Scientist: The target is a response regulator transcription factor from Thermoactinomycetaceae: MEEHQVDLTPMERKVAIQIAKGKTNAEIADHLFISQRRVGQLISSIKRKWQVHSRVLIGMMALHLGWATLAIHPRTVEVLEKKVHVR
The starting nanobody, numbered sequentially along its chain, is: QVQLVESGGGLVQAGGTLKLSCAASGSTSSIYLMAWYRQAPGKQRELVASIVFDIFINYADSVKGRFTISKDNAENTLYLRMNSLKPEDTAVYYCKAGSIRRGRVFDYWGQGTQVTVSS

Modelled complex:
Amino acid sequence: MEEHQVDLTPMERKVAIQIAKGKTNAEIADHLFISQRRVGQLISSIKRKWQVHSRVLIGMMALHLGWATLAIHPRTVEVLEKKVHVR
Amino acid sequence: QVQLVESGGGLVQAGGTLKLSCAASGSTSSIYLMAWYRQAPGKQRELVASIVFDIFINYADSVKGRFTISKDNAENTLYLRMNSLKPEDTAVYYCKAGSIRRGRVFDYWGQGTQVTVSS
């Protein structure tokens, strides 16, 4: 087992969670009150720390960790008051 | 804590087939990546095939079309079916598991199984 001494910073964790929720860099920047350029830097840092090459894998790692849950939206009209998991 | 045990290696003639297995045990729910690597004498260890999140499959160019990686999640076992074996496939084959816990990545390796392909 190789130890990796590189935890995500709190901001990096917040970015990973927003990626798992399907947010764009612009939406993440607005949500976290930072520039889009800073969001890109945080994403690059997460990729290095987690040894992944893509944004999609960042989101999947965050879901796997349980930091976010995937809400599956069927067509929008039916979902306002129910959990939608399996049809 | 993940343990990996490879099996299925052996001596085979060129053109032959082998199926490698890698049984994973321990904290297997944190595994997001499983892969086969190989190392021939005097060479660096190289990726042969990988599965990430049970969805993304990748192969080294040298084995595409000949090797197939697969996983049985009920048994926590990774397989490598190797067809049309060549002498250059001779190596020790290692299983790797990548795990993530609390936002940190961890790598685990098996002990390896020898594959020898005679001409």

Colleague: Every structure and binding effect here is computed, not measured.

Scientist: The first change is D107Q, in the binder's CDR3, where the aspartate sits near the target's like-charged E2. Is it a predicted improvement?

Colleague: Yes, and it becomes the parent sequence. Q107 pairs backbones with target H4, packs against V6 and hydrogen-bonds to K49's backbone. The pose shifts, trading some contacts for others, including hydrogen bonds from binder Y32 and Y37. Relief of charge repulsion probably helps.

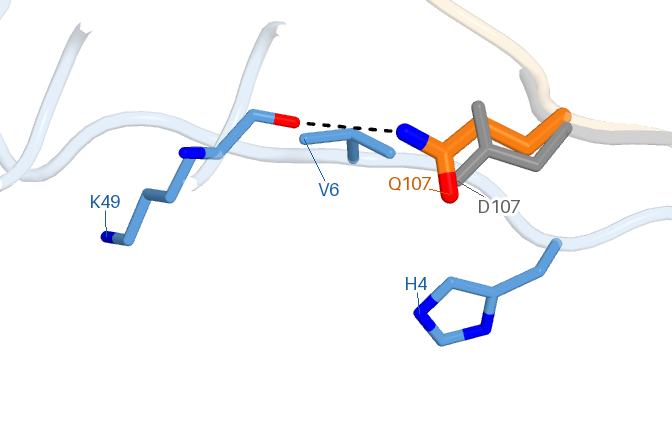
D107Q beside target H4, V6 and K49, with the old binder laid onto the new pose, the old side chain gray, the new orange and target residues blue. Here and below, any dashes link polar atoms that lie close in one sampled model; some don't hold up in repeat predictions, and the text doesn't count them.

Scientist: I only want designs predicted to bind better. Does N58Q qualify? The asparagine, in CDR2, rests against target H53.

Colleague: It doesn't; computed binding is about flat, so the parent sequence stays. The longer amide makes the same contact.

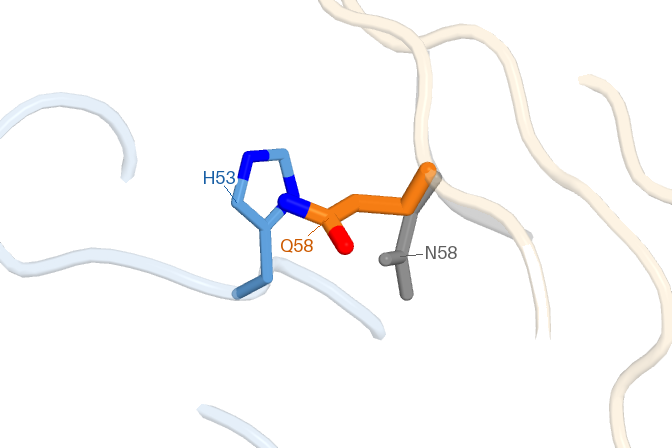
N58Q beside target H53.

Scientist: Should Q107E be considered a downgrade? The glutamine contacts target H4, V6 and K49.

Colleague: Yes, a predicted downgrade. The pose shifts, glutamate only grazes target E3 and Q51, and binder R101 loses its salt bridge to E3. Negative charge seems unwelcome near the target's acidic N-terminus.

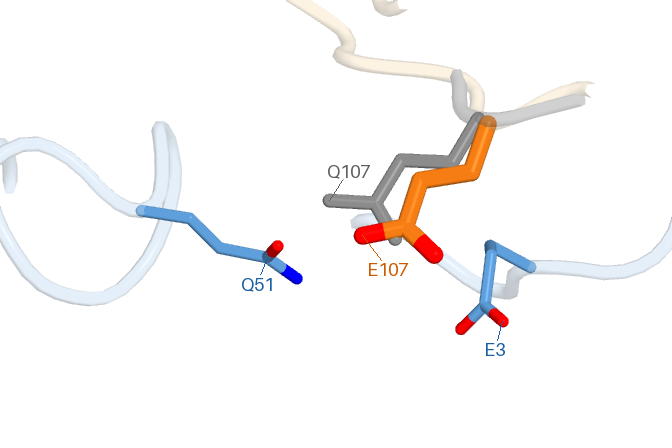
Q107E near target E3 and Q51, with the old binder laid onto the new pose.

Scientist: In CDR1, Y32 lies against target M61 and hydrogen-bonds to W50's backbone. Where does Y32F land relative to the parent sequence?

Colleague: Far below it in the predictions, with no reliable placement on the target. Only the hydroxyl is removed, which suggests that its hydrogen bond anchors the binder.

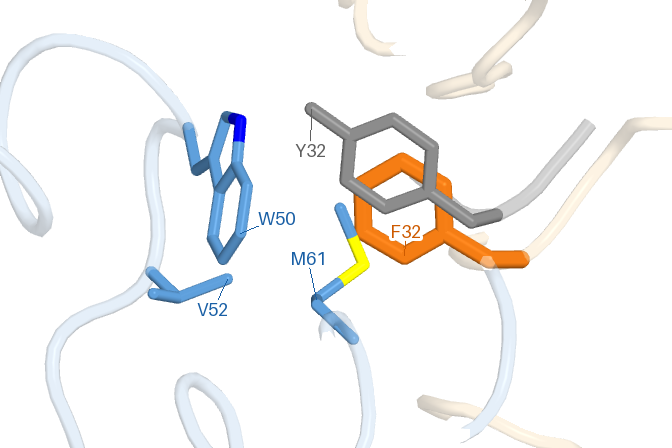
Y32F with target W50, V52 and M61.

Scientist: G103, in CDR3, just brushes target L65 and W67. Is G103W an improvement or a regression?

Colleague: A predicted regression. Despite its size, tryptophan only skims target L65 and G66. The contacts don't explain the loss, though the loop may need glycine's flexibility.

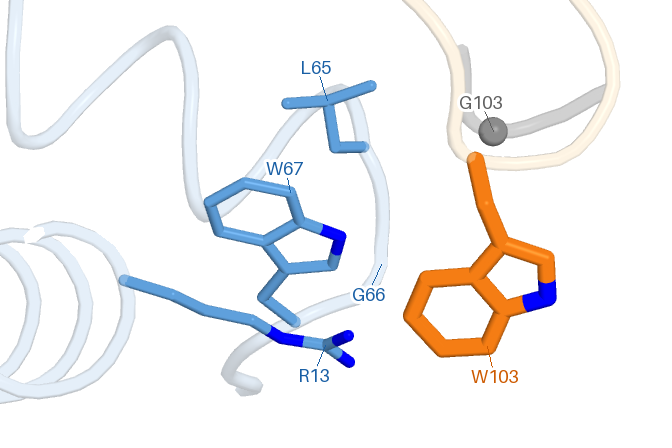
G103W near target R13, L65, G66 and W67.

Scientist: True or false: N58G, removing the side chain that leans on target H53, weakens binding.

Colleague: True, it is predicted to be weaker. Glycine hardly reaches H53, so the packing that either amide supplies appears useful.

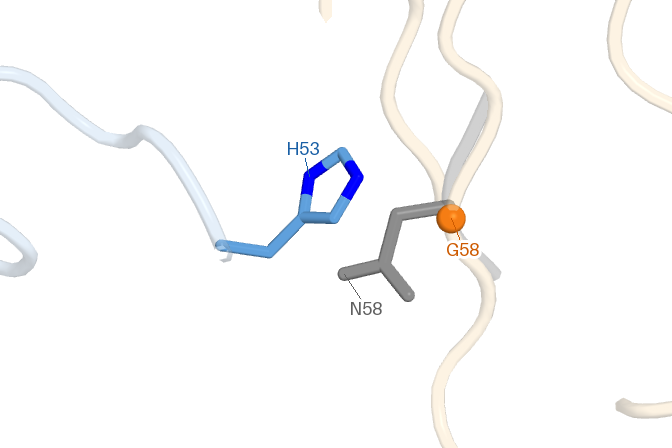
N58G beside target H53.

Scientist: Is N58Q together with R104K an improvement? N58 touches target H53, while R104, in CDR3, has only glancing contact with Q5 and L65.

Colleague: Yes, a computed improvement, and both changes enter the parent sequence. The contacts are essentially unchanged and don't explain it. Since N58Q alone is neutral, the gain may come from the lysine or from the combination.

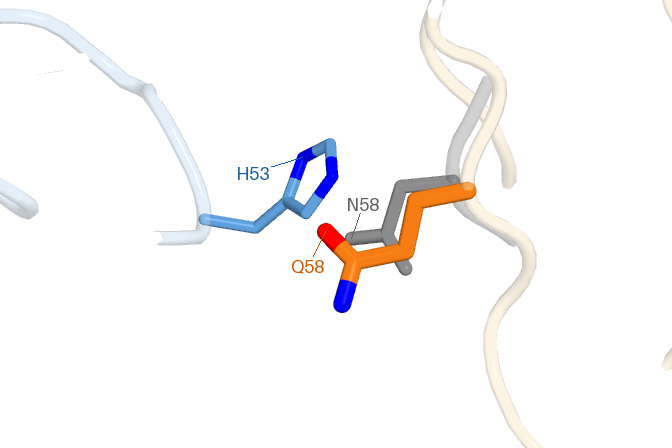
N58Q, one of the paired changes, beside target H53.

Scientist: Y108, in CDR3, packs against target E3 and hydrogen-bonds to it. Does Y108K qualify as a gain?

Colleague: It qualifies; predicted binding rises greatly, and this is the new parent sequence. Lysine lies against target M1 and E3 and hydrogen-bonds to M1's backbone. Binder Q1 now touches E3, and Q107 adds a hydrogen bond with H4. A flexible, positive side chain plausibly suits this acidic stretch, although it forms no salt bridge.

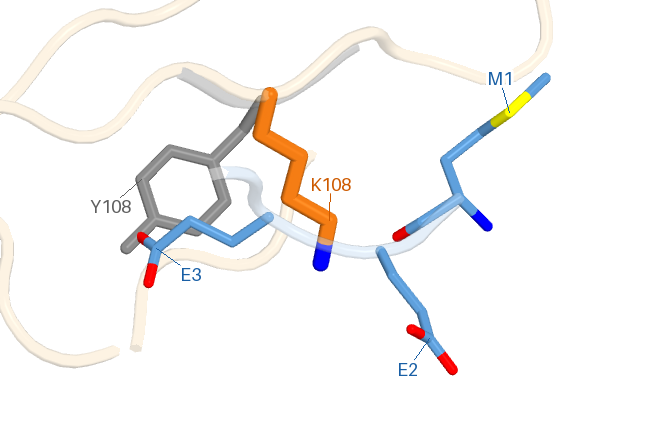
Y108K beside target M1, E2 and E3.

Scientist: Nearby, F106 rests on target E3 and Q5. Would F106H be a downgrade?

Colleague: Yes, it is expected to bind less well. Histidine keeps both neighbors, and binder K104 settles against Q5, so the contacts give no clear reason. Perhaps the larger, less polar ring covers those side chains better.

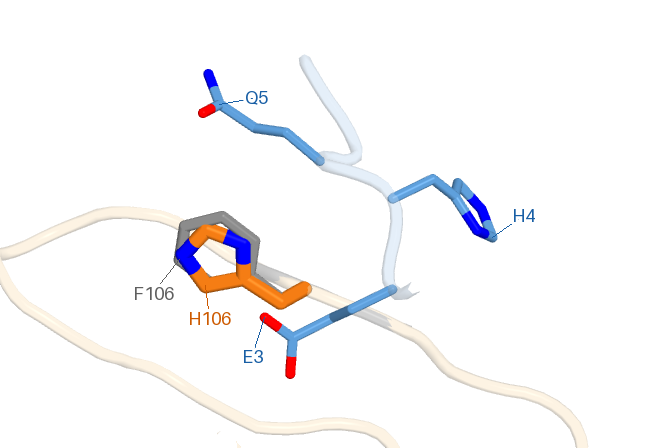
F106H beside target E3, H4 and Q5.

Scientist: Where does Q107E land on the current parent sequence? The glutamine now touches target V6 and hydrogen-bonds with H4 and the backbones of K49 and W50.

Colleague: Below it, by prediction. Glutamate keeps the backbone pairing with H4 and the V6 contact, but loses the other hydrogen bonds. The likely reason is that an amide can donate to backbone carbonyls, while a carboxylate cannot.

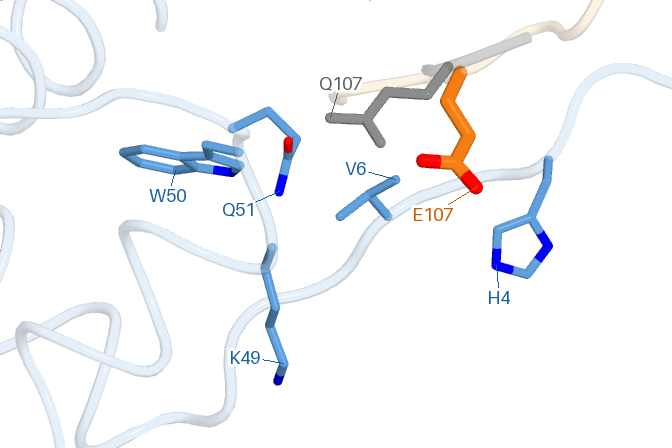
Q107E with target H4, V6, K49, W50 and Q51.

Scientist: K96, at the base of CDR3, scarcely reaches target Q51. Is K96Y an improvement or a regression?

Colleague: A computed regression, even though tyrosine packs against Q51 and binder Q107 adds packing with H4. Those contacts don't account for it; losing a positive charge might matter.

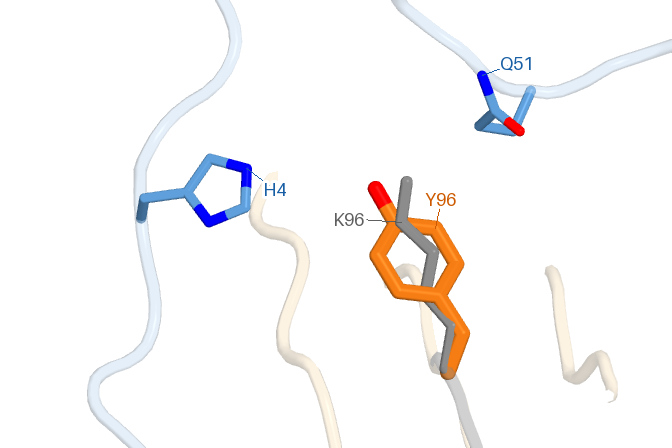
K96Y near target H4 and Q51.

Scientist: F56, in CDR2, covers target L57 and M60, and Q107 bonds with H4, K49 and W50. True or false: F56L with Q107H weakens binding.

Colleague: True, according to the predictions. Leucine keeps L57 but loses M60. Histidine still pairs backbones with H4 and lies against V6, W50 and Q51, but lacks the hydrogen bonds to K49 and W50. Either change could be responsible.

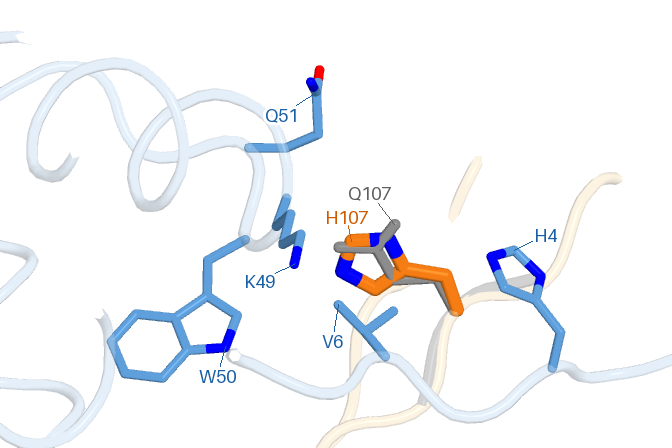
Q107H, one of the paired changes, with target H4, V6, K49, W50 and Q51.

Scientist: F53, in CDR2, sits on the target's helical residues L57, M60, M61 and H64. Does F53Y improve on the parent sequence?

Colleague: No, it is predicted to be on par, and phenylalanine stays. Tyrosine keeps the hydrophobic contacts and hydrogen-bonds to H64. That bond may only repay the cost of taking the hydroxyl out of water.

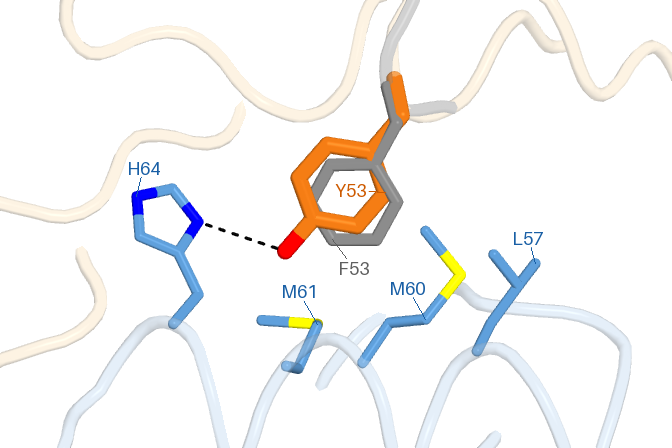
F53Y against target L57, M60, M61 and H64.

Scientist: Binder V52, in CDR2, touches target L57. V105, in CDR3, pairs backbones with target V6 and nestles among V6, W50, M61 and L65. Does V52F with V105M qualify as a gain?

Colleague: It doesn't; predicted binding falls sharply. Methionine keeps valine's contacts and phenylalanine adds the target's own V52, but binder Q1 leaves E3 and Q107 loses a hydrogen bond with H4. Extra bulk may crowd the interface, though neither change can be singled out.

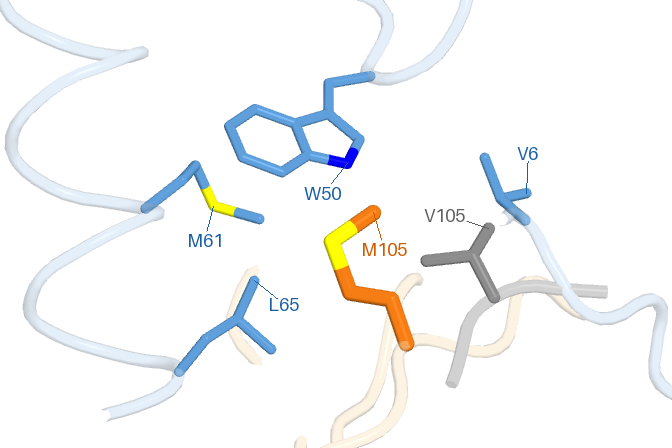
V105M, one of the paired changes, among target V6, W50, M61 and L65.

Scientist: Back at F53, with its ring on target L57, M60, M61 and H64, is F53L a downgrade?

Colleague: Yes, a modelled downgrade. Leucine reaches only M60 and H64, and a new hydrogen bond from binder Q58 to target H53 doesn't compensate. Since tyrosine is tolerated, this patch seems to need an aromatic ring's breadth.

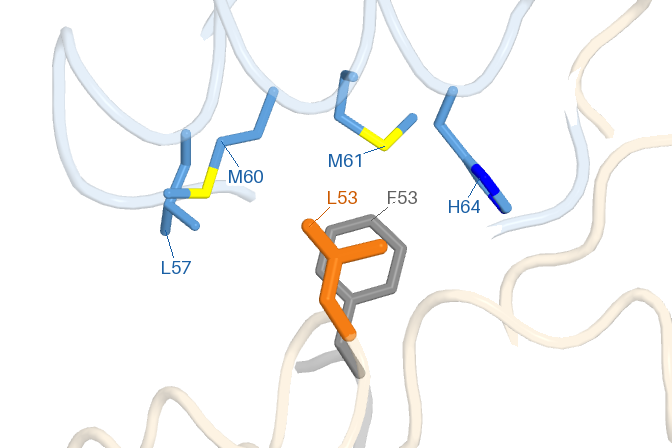
F53L with target L57, M60, M61 and H64.

Scientist: Where does Q107D land? It restores aspartate in place of the glutamine that touches target V6 and bonds with H4, K49 and W50.

Colleague: Below the parent sequence in predicted binding. Aspartate retains just the H4 backbone pairing and the V6 contact. Like glutamate, it brings negative charge and no side-chain donor, which probably explains the loss.

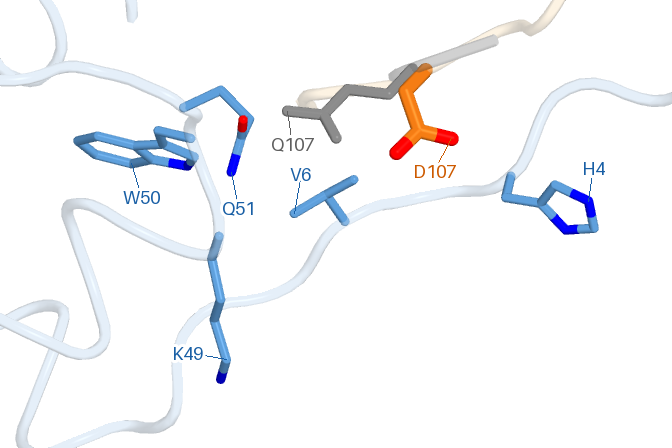
Q107D with target H4, V6, K49, W50 and Q51.

Scientist: Which design is best overall?

Colleague: The one carrying N58Q, R104K, D107Q and Y108K. It has a confidently modelled interface and is predicted to bind far better than the start: QVQLVESGGGLVQAGGTLKLSCAASGSTSSIYLMAWYRQAPGKQRELVASIVFDIFIQYADSVKGRFTISKDNAENTLYLRMNSLKPEDTAVYYCKAGSIRRGKVFQKWGQGTQVTVSS

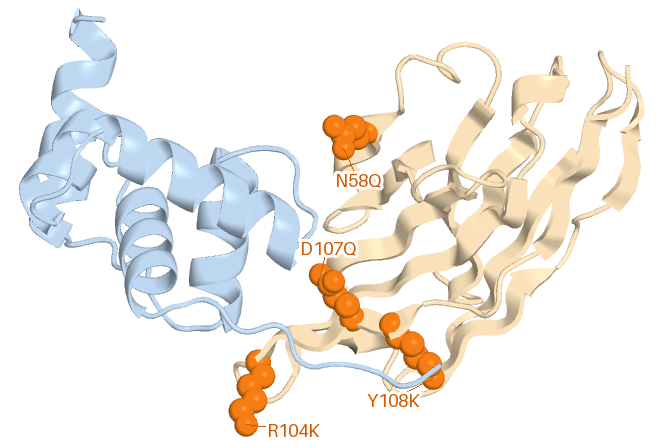
The final complex, with the target pale blue, the binder pale orange and side chains that differ from the start as orange spheres.

Scientist: What does this target want from a binder?

Colleague: The predictions favor a CDR3 that follows the target's N-terminal stretch, with backbone pairing at binder positions 105 and 107. They prefer glutamine at 107 to reach the K49 and W50 backbones, phenylalanine over histidine at 106, and positive residues near target E3, with K108 alongside the salt-bridging R101.

On the target's hydrophobic helical patch, they favor an aromatic ring at binder position 53, with F56, I100 and V105 also packing there. Binder Y32 should keep its hydroxyl for target W50, and position 58 does best with an amide against H53.

They argue against acids at 107, glycine at 58, large aromatics at 96 or 103, enlarging 52 and 105 together, and combining F56L with Q107H.